Comparing antibody Fv variants against a Vibrionaceae DNA repair protein

The target was a DNA repair protein from Vibrionaceae: MSEDKTLYSGFEPQMTLDDLMNSQCTLPLSDPDYLSPTPEQIKWLRVYLGLSQAKLGYFLGKTVSPKGCSIVRKWETASDKKEHREIDANAWRRMLYAANLASPEDDIKQVR

The starting design was this antibody Fv: VH: QITLKESGPTLVKPTQTLTLTCTVSGFSVTNFGVHWIRQPPGKALEWLGVIEWDDDKDYNAAFMSRLTITKDNSKNQVVLTMNNMDPVDTATYYCARSYIRGNFFAYWGQGTLVTVSS VL: DIQMTQSPSSLSASVGDRVTITCKASQDIYNKLAWYQQKPGKAPKLLIYDASTRATGVPDRFSGSGYGTDFTFTISSLQPEDIATYFCQQYYSSPFTFGQGTKLEIK

A model of the two together, with the target as the first chain:
């Protein structure tokens, strides 16, 4: 993905791929140090995948209306806001798989 | 922001013990593992071993009999000790770190050349 | 131990050329392969990990592909600043091992 595409989406990230890959949200779910991603990390990965909130909703099997995917919007709402909702760990892991930033084979190997 | 720096002697006599210290900044050794890798002049890199965030260790079997990696969490330092040095151990020694839990190296120290000769 | 064999050991190319370097693993390493650039007197720089994922700040002209045992690193249009030695590394199993390197020069 080119840096120009990210900028043209109207998203101006202060976060980099390095920042994400150093974060506890990329740990396998079996790791006791796993932490759920922040709204900023979720938005970053969605934009990295080239998906709108609605298309991410479709990808994850969530309810999507003509106005978009409300659950994805809530995941990306700042954590100090009333509407904020934590992403379920398996939905987040599927996004990492889709981005090739995690793999099911590695996750299985870790528990064997 | 993330830095690693190797320090220690640059000249060691055969049979002596080498001790190198990796001082890190911008992260804690309690959150990330630190690896040691060396490169003999003009030759391929050789992975020596790692001490993980939880003190678990893994050593390259080729060096395991004379290699010890330890750390001091309060000083944010990792120490390589290699016994019975030989001229073939002349190399640039690096400490390095991956992303969280990885085994490929996104961050490297500048390296320190250790010469083993009489 | 998993042996990593690079080809060629050296090559010379002109600015603007497409450059291809290969790396073969002695056993299946899936996609657990990284590519590094190293300039004289400097530490290696990570370019690519998981066979094809470009590290932060690495120009688009650098790419990688492969899975299993056969991997390819490509510079799509060689630039003067790309003079370096390039090498691969497997991290599928310990000990993590490196290719011998490919020295790249500009004609």
């Amino acid at each position: 993905m080119s840096e120009d595409k990210t900028l043209y989406s109207g998203f101006e990230p202060q976060m980099t791929l390095d920042d994400l890959m150093n974060s506890q949200c990329t740990l396998p779910l079996s790791d006791p140090d796993y932490l759920s991603p922040t709204p900023e990390q979720i938005k970053w990965l969605r934009v990295y995948l080239g998906l709108s909130q609605a298309k991410l909703g479709y990808f994850l099997g969530k309810t999507v209306s003509p106005k978009g995917c409300s659950i994805v919007r809530k995941w990306e709402t700042a954590s100090d806001k009333k509407e904020h909702r934590e992403i379920d760990a398996n939905a987040w892991r599927r996004m990492l798989y889709a981005a090739n930033l995690a793999s099911p084979e590695d996750d299985i190997k870790q528990v064997r | 922001q993330i830095t690693l720096k190797e320090s220690g002697p640059t000249l060691v006599k055969p049979t002596q013990t080498l001790t190198l210290t990796c001082t890190v900044s911008g992260f804690s050794v309690t959150n990330f593992g630190v690896h040691w890798i060396r490169q003999p002049p003009g030759k391929a890199l050789e992975w020596l071993g790692v001490i993980e965030w939880d003190d678990d260790k893994d050593y390259n079997a080729a060096f395991m009999s004379r290699l010890t990696i330890t750390k001091d969490n309060s000083k944010n330092q990792v120490v390589l000790t290699m016994n019975n040095m030989d001229p073939v151990d002349t190399a640039t020694y690096y400490c390095a770190r991956s992303y969280i839990r990885g085994n490929f190296f996104a961050y490297w120290g500048q390296g320190t050349l250790v010469t083993v000769s009489s | 131990d998993i042996q990593m064999t690079q080809s060629p050991s050296s090559l010379s190319a002109s600015v603007g050329d497409r450059v291809t370097i290969t790396c073969k693993a002695s056993q299946d390493i899936y996609n657990k392969l990284a590519w590094y650039q190293q300039k004289p007197g400097k530490a290696p720089k990570l370019l690519i990990y998981d066979a094809s994922t470009r590290a932060t700040g690495v120009p688009d002209r650098f790419s990688g592909s492969g899975y299993g045992t056969d991997f390819t690193f490509t510079i799509s249009s060689l630039q003067p600043e790309d003079i370096a030695t390039y090498f691969c590394q497997q991290y599928y199993s310990s000990p993590f091992t490196f290719g011998q390197g490919t020295k790249l020069e500009i004609k």

All structures and binding effects described here were predicted by computation, and none was measured in an experiment.

The first mutant, H:S98L in CDR-H3, was expected to be a much weaker binder than the starting design. (H: and L: mark the antibody's heavy and light chains, target residues have no prefix, and each chain is numbered sequentially.) The serine had only grazed N22 of the target, yet with leucine there the complex could not be modelled with confidence. So faint a contact does not explain the loss, though the base of the loop may have lacked room for a bigger side chain.

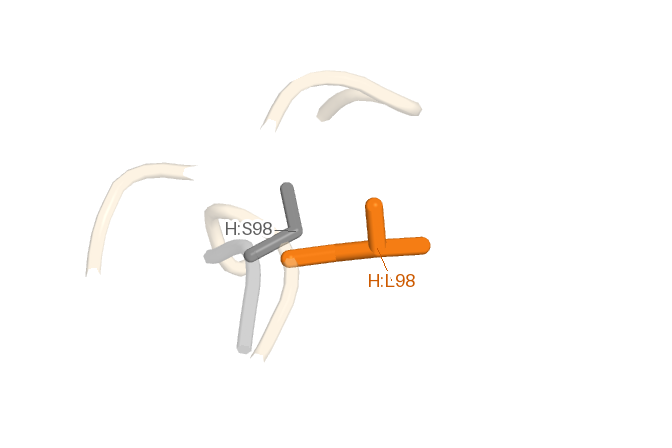
H:S98L overlaid on the starting pose, with the old side chain in gray and the new one in orange; target residues, blue in the close-ups, are too distant to appear here. These views use one predicted model apiece and draw its polar contacts as dashes; the discussion ignores those that don't recur across predictions.

H:Y99S, one position along, was predicted to be very harmful. The tyrosine had hydrogen-bonded to D18 and rested against both D18 and M21, on a helical stretch of the target. The mutant had no reliable binding arrangement. Serine keeps a hydroxyl but holds it close to the backbone, so it probably could neither reach the aspartate nor cover the methionine.

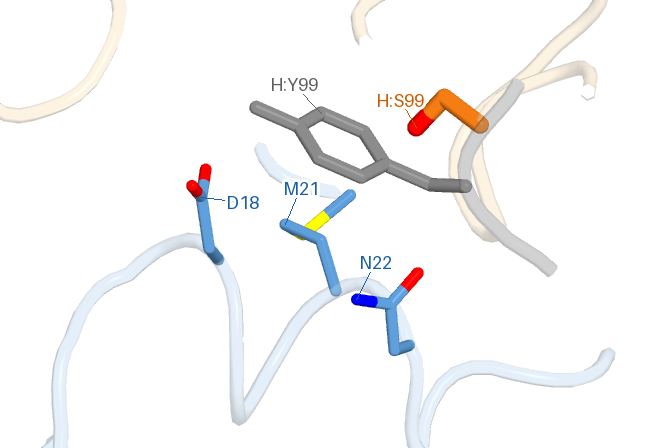
H:Y99S overlaid on the starting pose, with target residues D18, M21 and N22.

The edit H:I100H, also in CDR-H3, was predicted to be severely damaging. The isoleucine had lain against N22, S23, Q24 and L27 of the target, while its backbone hydrogen-bonded to the backbone of M21. No trustworthy placement emerged for the histidine version. A flat, polar ring may have fitted poorly where a branched hydrocarbon had sat, disturbing the backbone pairing too.

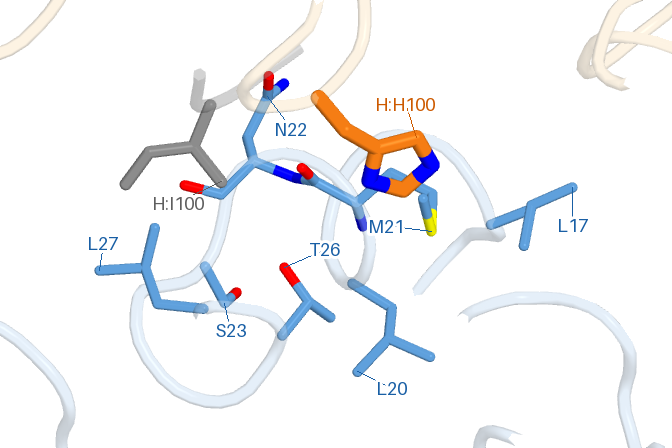
H:I100H on the starting pose, among target residues including M21, N22, S23 and L27.

In CDR-H1, H:F32L gave what was expected to be a far weaker binder than the start. The phenylalanine had leaned on N22, a target residue that also formed hydrogen bonds with H:R97 and H:Y107. With leucine, the antibody's position became uncertain. Both side chains are hydrophobic, which suggests that the ring's flat shape or reach mattered.

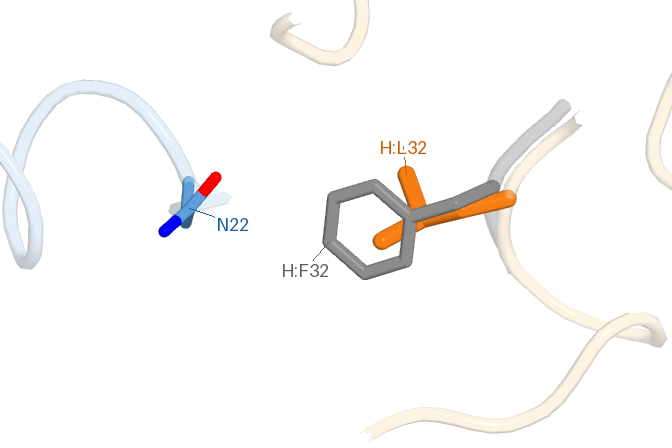
H:F32L on the starting pose, beside target residue N22.

The light-chain edit L:R54L, in CDR-L2, was predicted to be highly harmful. The arginine had made only glancing contact with the target's L17, and the mutant yielded no dependable complex. The contacts offer little explanation, although the arginine might have helped to shape its own loop or to complement the acidic target.

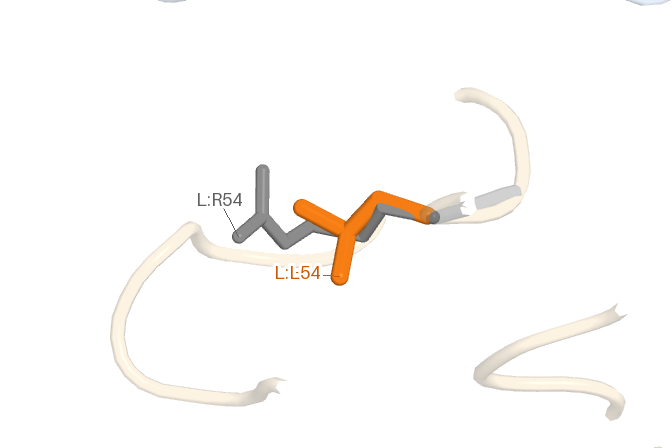
L:R54L on the starting pose, with no target residue near enough to be drawn.

With H:I100N, the prediction was a much weaker binder. Asparagine is close to isoleucine in size, but it put a polar amide where hydrocarbon had met N22, S23, Q24 and L27, and the binding mode was left unresolved. Although much of that target patch is polar, it seemed to prefer a snug nonpolar partner to another hydrogen-bonding group.

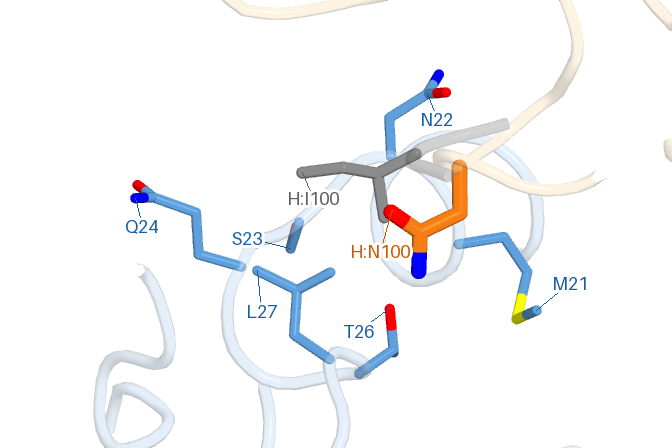
H:I100N on the starting pose, with target residues M21, N22, S23, Q24, T26 and L27.

H:F32N was predicted to be very damaging relative to the start. It exchanged the ring lying against N22 for an amide that could in principle hydrogen-bond to that residue, but no convincing complex resulted. Together with the leucine mutant, this pointed to a need for the large aromatic surface, whether for covering N22 or for bracing the antibody's loops.

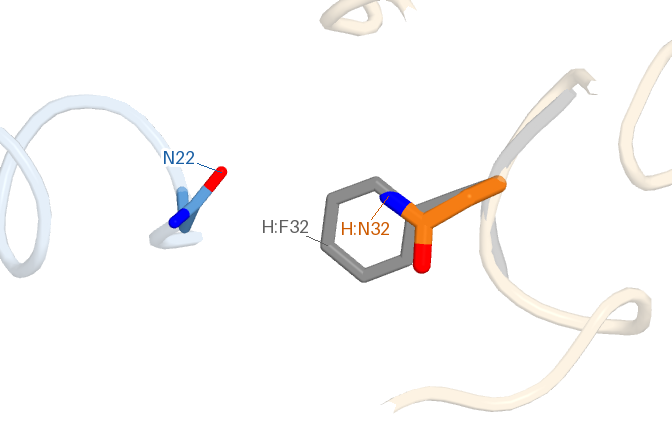
H:F32N on the starting pose, next to target residue N22.

The mutant H:Y99W was expected to bind far more weakly. Tryptophan kept an aromatic surface at the position that had engaged D18 and M21, yet the antibody could not be placed with any certainty. The indole is bulkier than tyrosine's ring and donates its hydrogen bond from a different spot, so it may have been unable to satisfy both target residues at once.

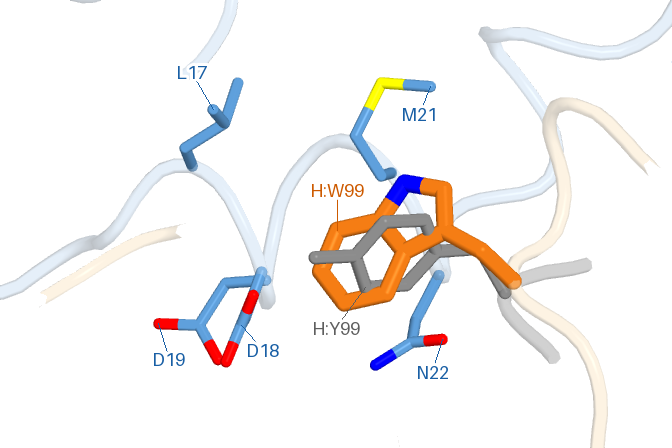
H:Y99W on the starting pose, with target residues L17, D18, D19, M21 and N22.

H:R101N, in CDR-H3, was predicted to be strongly harmful. The arginine had stretched along the target's L27 and formed salt bridges with D31 and D33 in a target loop. The mutant's contacts could not be established. Asparagine is short and neutral, so it presumably lacked both the reach and the charge that suited this acidic patch.

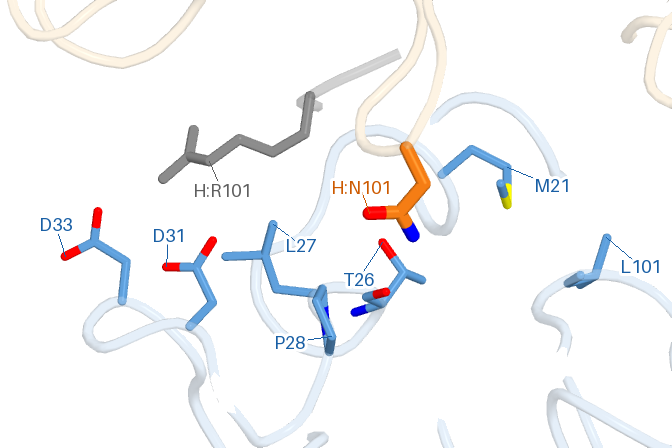
H:R101N on the starting pose, with target residues including L27, P28, D31 and D33.

H:G102R, in the same loop, was predicted to be helpful, and it replaced the start as the best design so far. The glycine had made no lasting contact with the target, whereas the arginine hydrogen-bonded to the backbone of the target's L101. A long side chain tipped with hydrogen-bond donors is well suited to reaching a backbone carbonyl across a gap. Elsewhere, L:Y49 came into contact with M21, so some of the benefit may have come from a small resettling of the interface. The edit was carried forward.

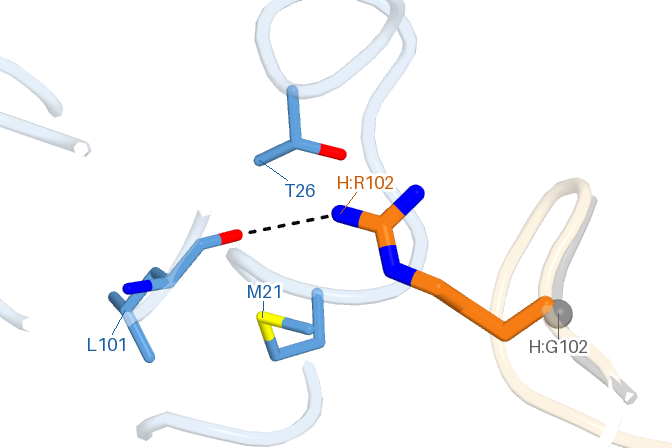
H:G102R with target residues M21, T26 and L101.

On that background, H:I100A was expected to make a much weaker binder. The isoleucine had still been nestled against N22, Q24 and L27, with its backbone bonded to that of M21. Alanine can make the same backbone bond, but the mutant had no well-defined position on the target. The side chain's bulk therefore appeared to matter, perhaps by holding the two backbones in register.

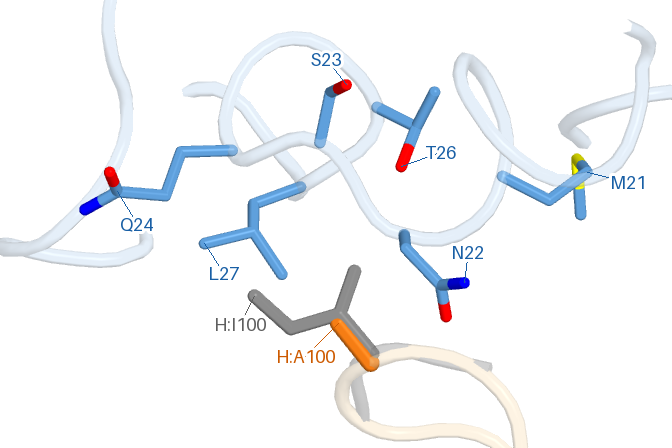
H:I100A overlaid on its parent's pose, with target residues including M21, N22, Q24 and L27.

H:Y99H was predicted to be highly damaging compared with the best design so far. Histidine offers both a ring and a hydrogen-bonding group, the features tyrosine had used at D18 and M21, yet it gave no reliable structure of the complex. Its smaller ring probably fell short of the aspartate and made a poorer surface for the methionine.

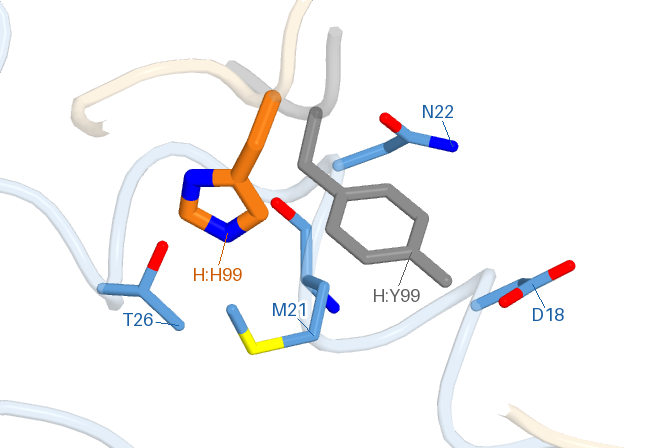
H:Y99H on its parent's pose, near target residues D18, M21 and N22.

Trimming the same residue with H:Y99A was predicted to be very harmful. A methyl group cannot supply the hydrogen bond to D18 and offers little surface to D18 or M21, and the modelled antibody found no settled position. The simplest reading was that the tyrosine's contacts helped to anchor the loop.

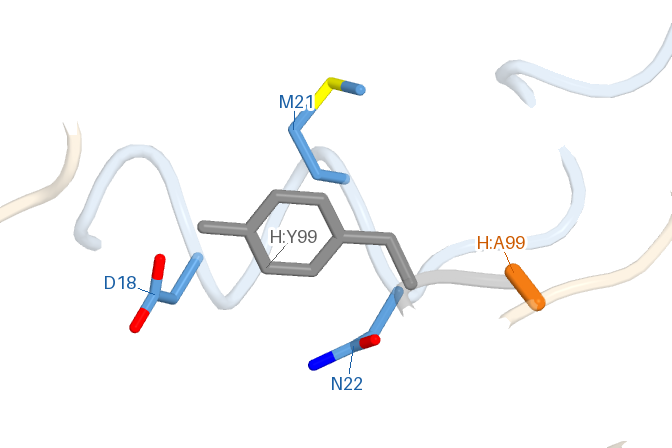
H:Y99A on its parent's pose, with target residues D18, M21 and N22.

The light-chain framework edit L:Y49M was predicted to be highly advantageous, and it joined H:G102R in the best design so far. The tyrosine had touched M21, while the methionine lay against both L17 and M21 of the target. These residues sit about one helical turn apart and present a small hydrophobic patch. A flexible, nonpolar side chain could probably follow that surface more closely than a rigid ring with a polar tip.

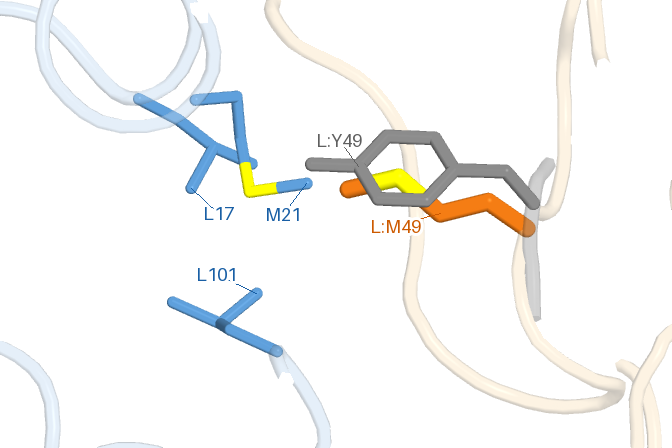
L:Y49M with target residues L17, M21 and L101.

H:Y99S, now made alongside both retained edits, was expected to give a far weaker binder than the best design so far, and it was not kept. The tyrosine had still been hydrogen-bonded to D18 and in contact with D18 and M21, and without it the binding mode again became uncertain. The added contacts nearby apparently could not stand in for it.

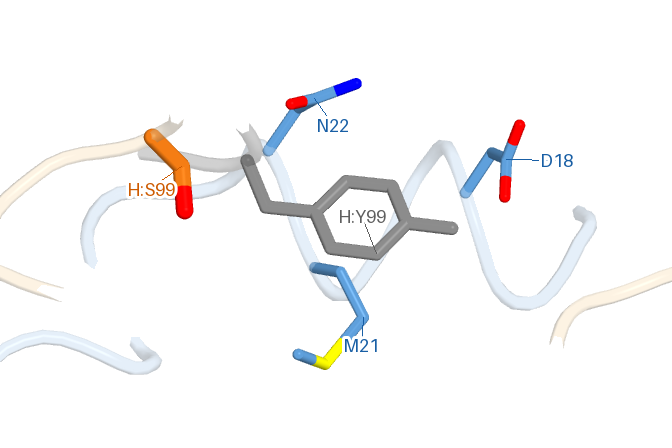
H:Y99S on its parent's pose, beside target residues D18, M21 and N22.

The best design overall was H:G102R/L:Y49M, expected to be a much stronger binder than the start, and its interface was modelled with confidence: VH: QITLKESGPTLVKPTQTLTLTCTVSGFSVTNFGVHWIRQPPGKALEWLGVIEWDDDKDYNAAFMSRLTITKDNSKNQVVLTMNNMDPVDTATYYCARSYIRRNFFAYWGQGTLVTVSS VL: DIQMTQSPSSLSASVGDRVTITCKASQDIYNKLAWYQQKPGKAPKLLIMDASTRATGVPDRFSGSGYGTDFTFTISSLQPEDIATYFCQQYYSSPFTFGQGTKLEIK

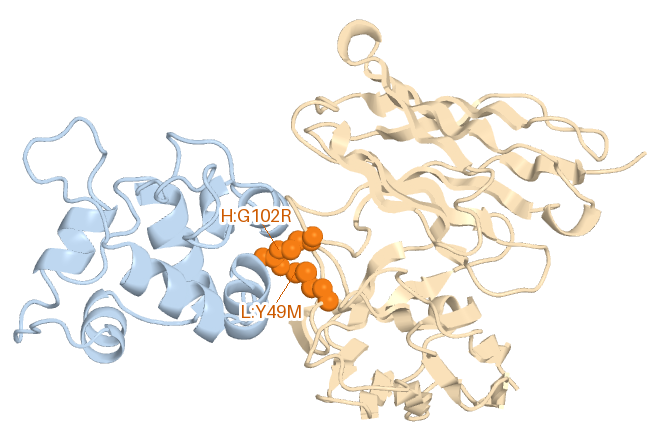
The whole final complex, with the target in pale blue, the binder in pale orange and the side chains introduced by H:G102R/L:Y49M as orange spheres.

Taken together, the predictions favored a binder that gripped the target around D18, M21 and N22 with closely fitted side chains. That meant tyrosine at H:99 to hydrogen-bond to D18 while covering M21, a branched nonpolar isoleucine at H:100 with its backbone paired to M21, and an aromatic ring at H:32 against N22. Long, positively charged side chains suited the next part of CDR-H3, with H:R101 meeting D31 and D33 and H:R102 reaching the backbone of the target's L101. At L:49, flexible methionine was preferred to tyrosine for the hydrophobic patch of L17 and M21.

Polar contacts surrounded this core in the final model, though no edit tested their importance. H:R97 and H:Y107 hydrogen-bonded to N22, H:Y107 and L:T56 to D18, and L:N31, L:D50, L:S52 and L:T53 to N100. L:K32 formed a salt bridge with D106, while L:Y67 bonded to E105 and the backbone of L:Y92 to K109.

The predictions argued against shrinking H:Y99 or exchanging it for another ring, making H:I100 small or polar, removing the ring of H:F32, and putting a short neutral residue in place of H:R101. They also disfavored leucine at H:98 and L:54, a reminder that a residue with hardly any target contact is not necessarily free to change. The predicted gains came from leaving the central contacts intact and adding new ones beside them.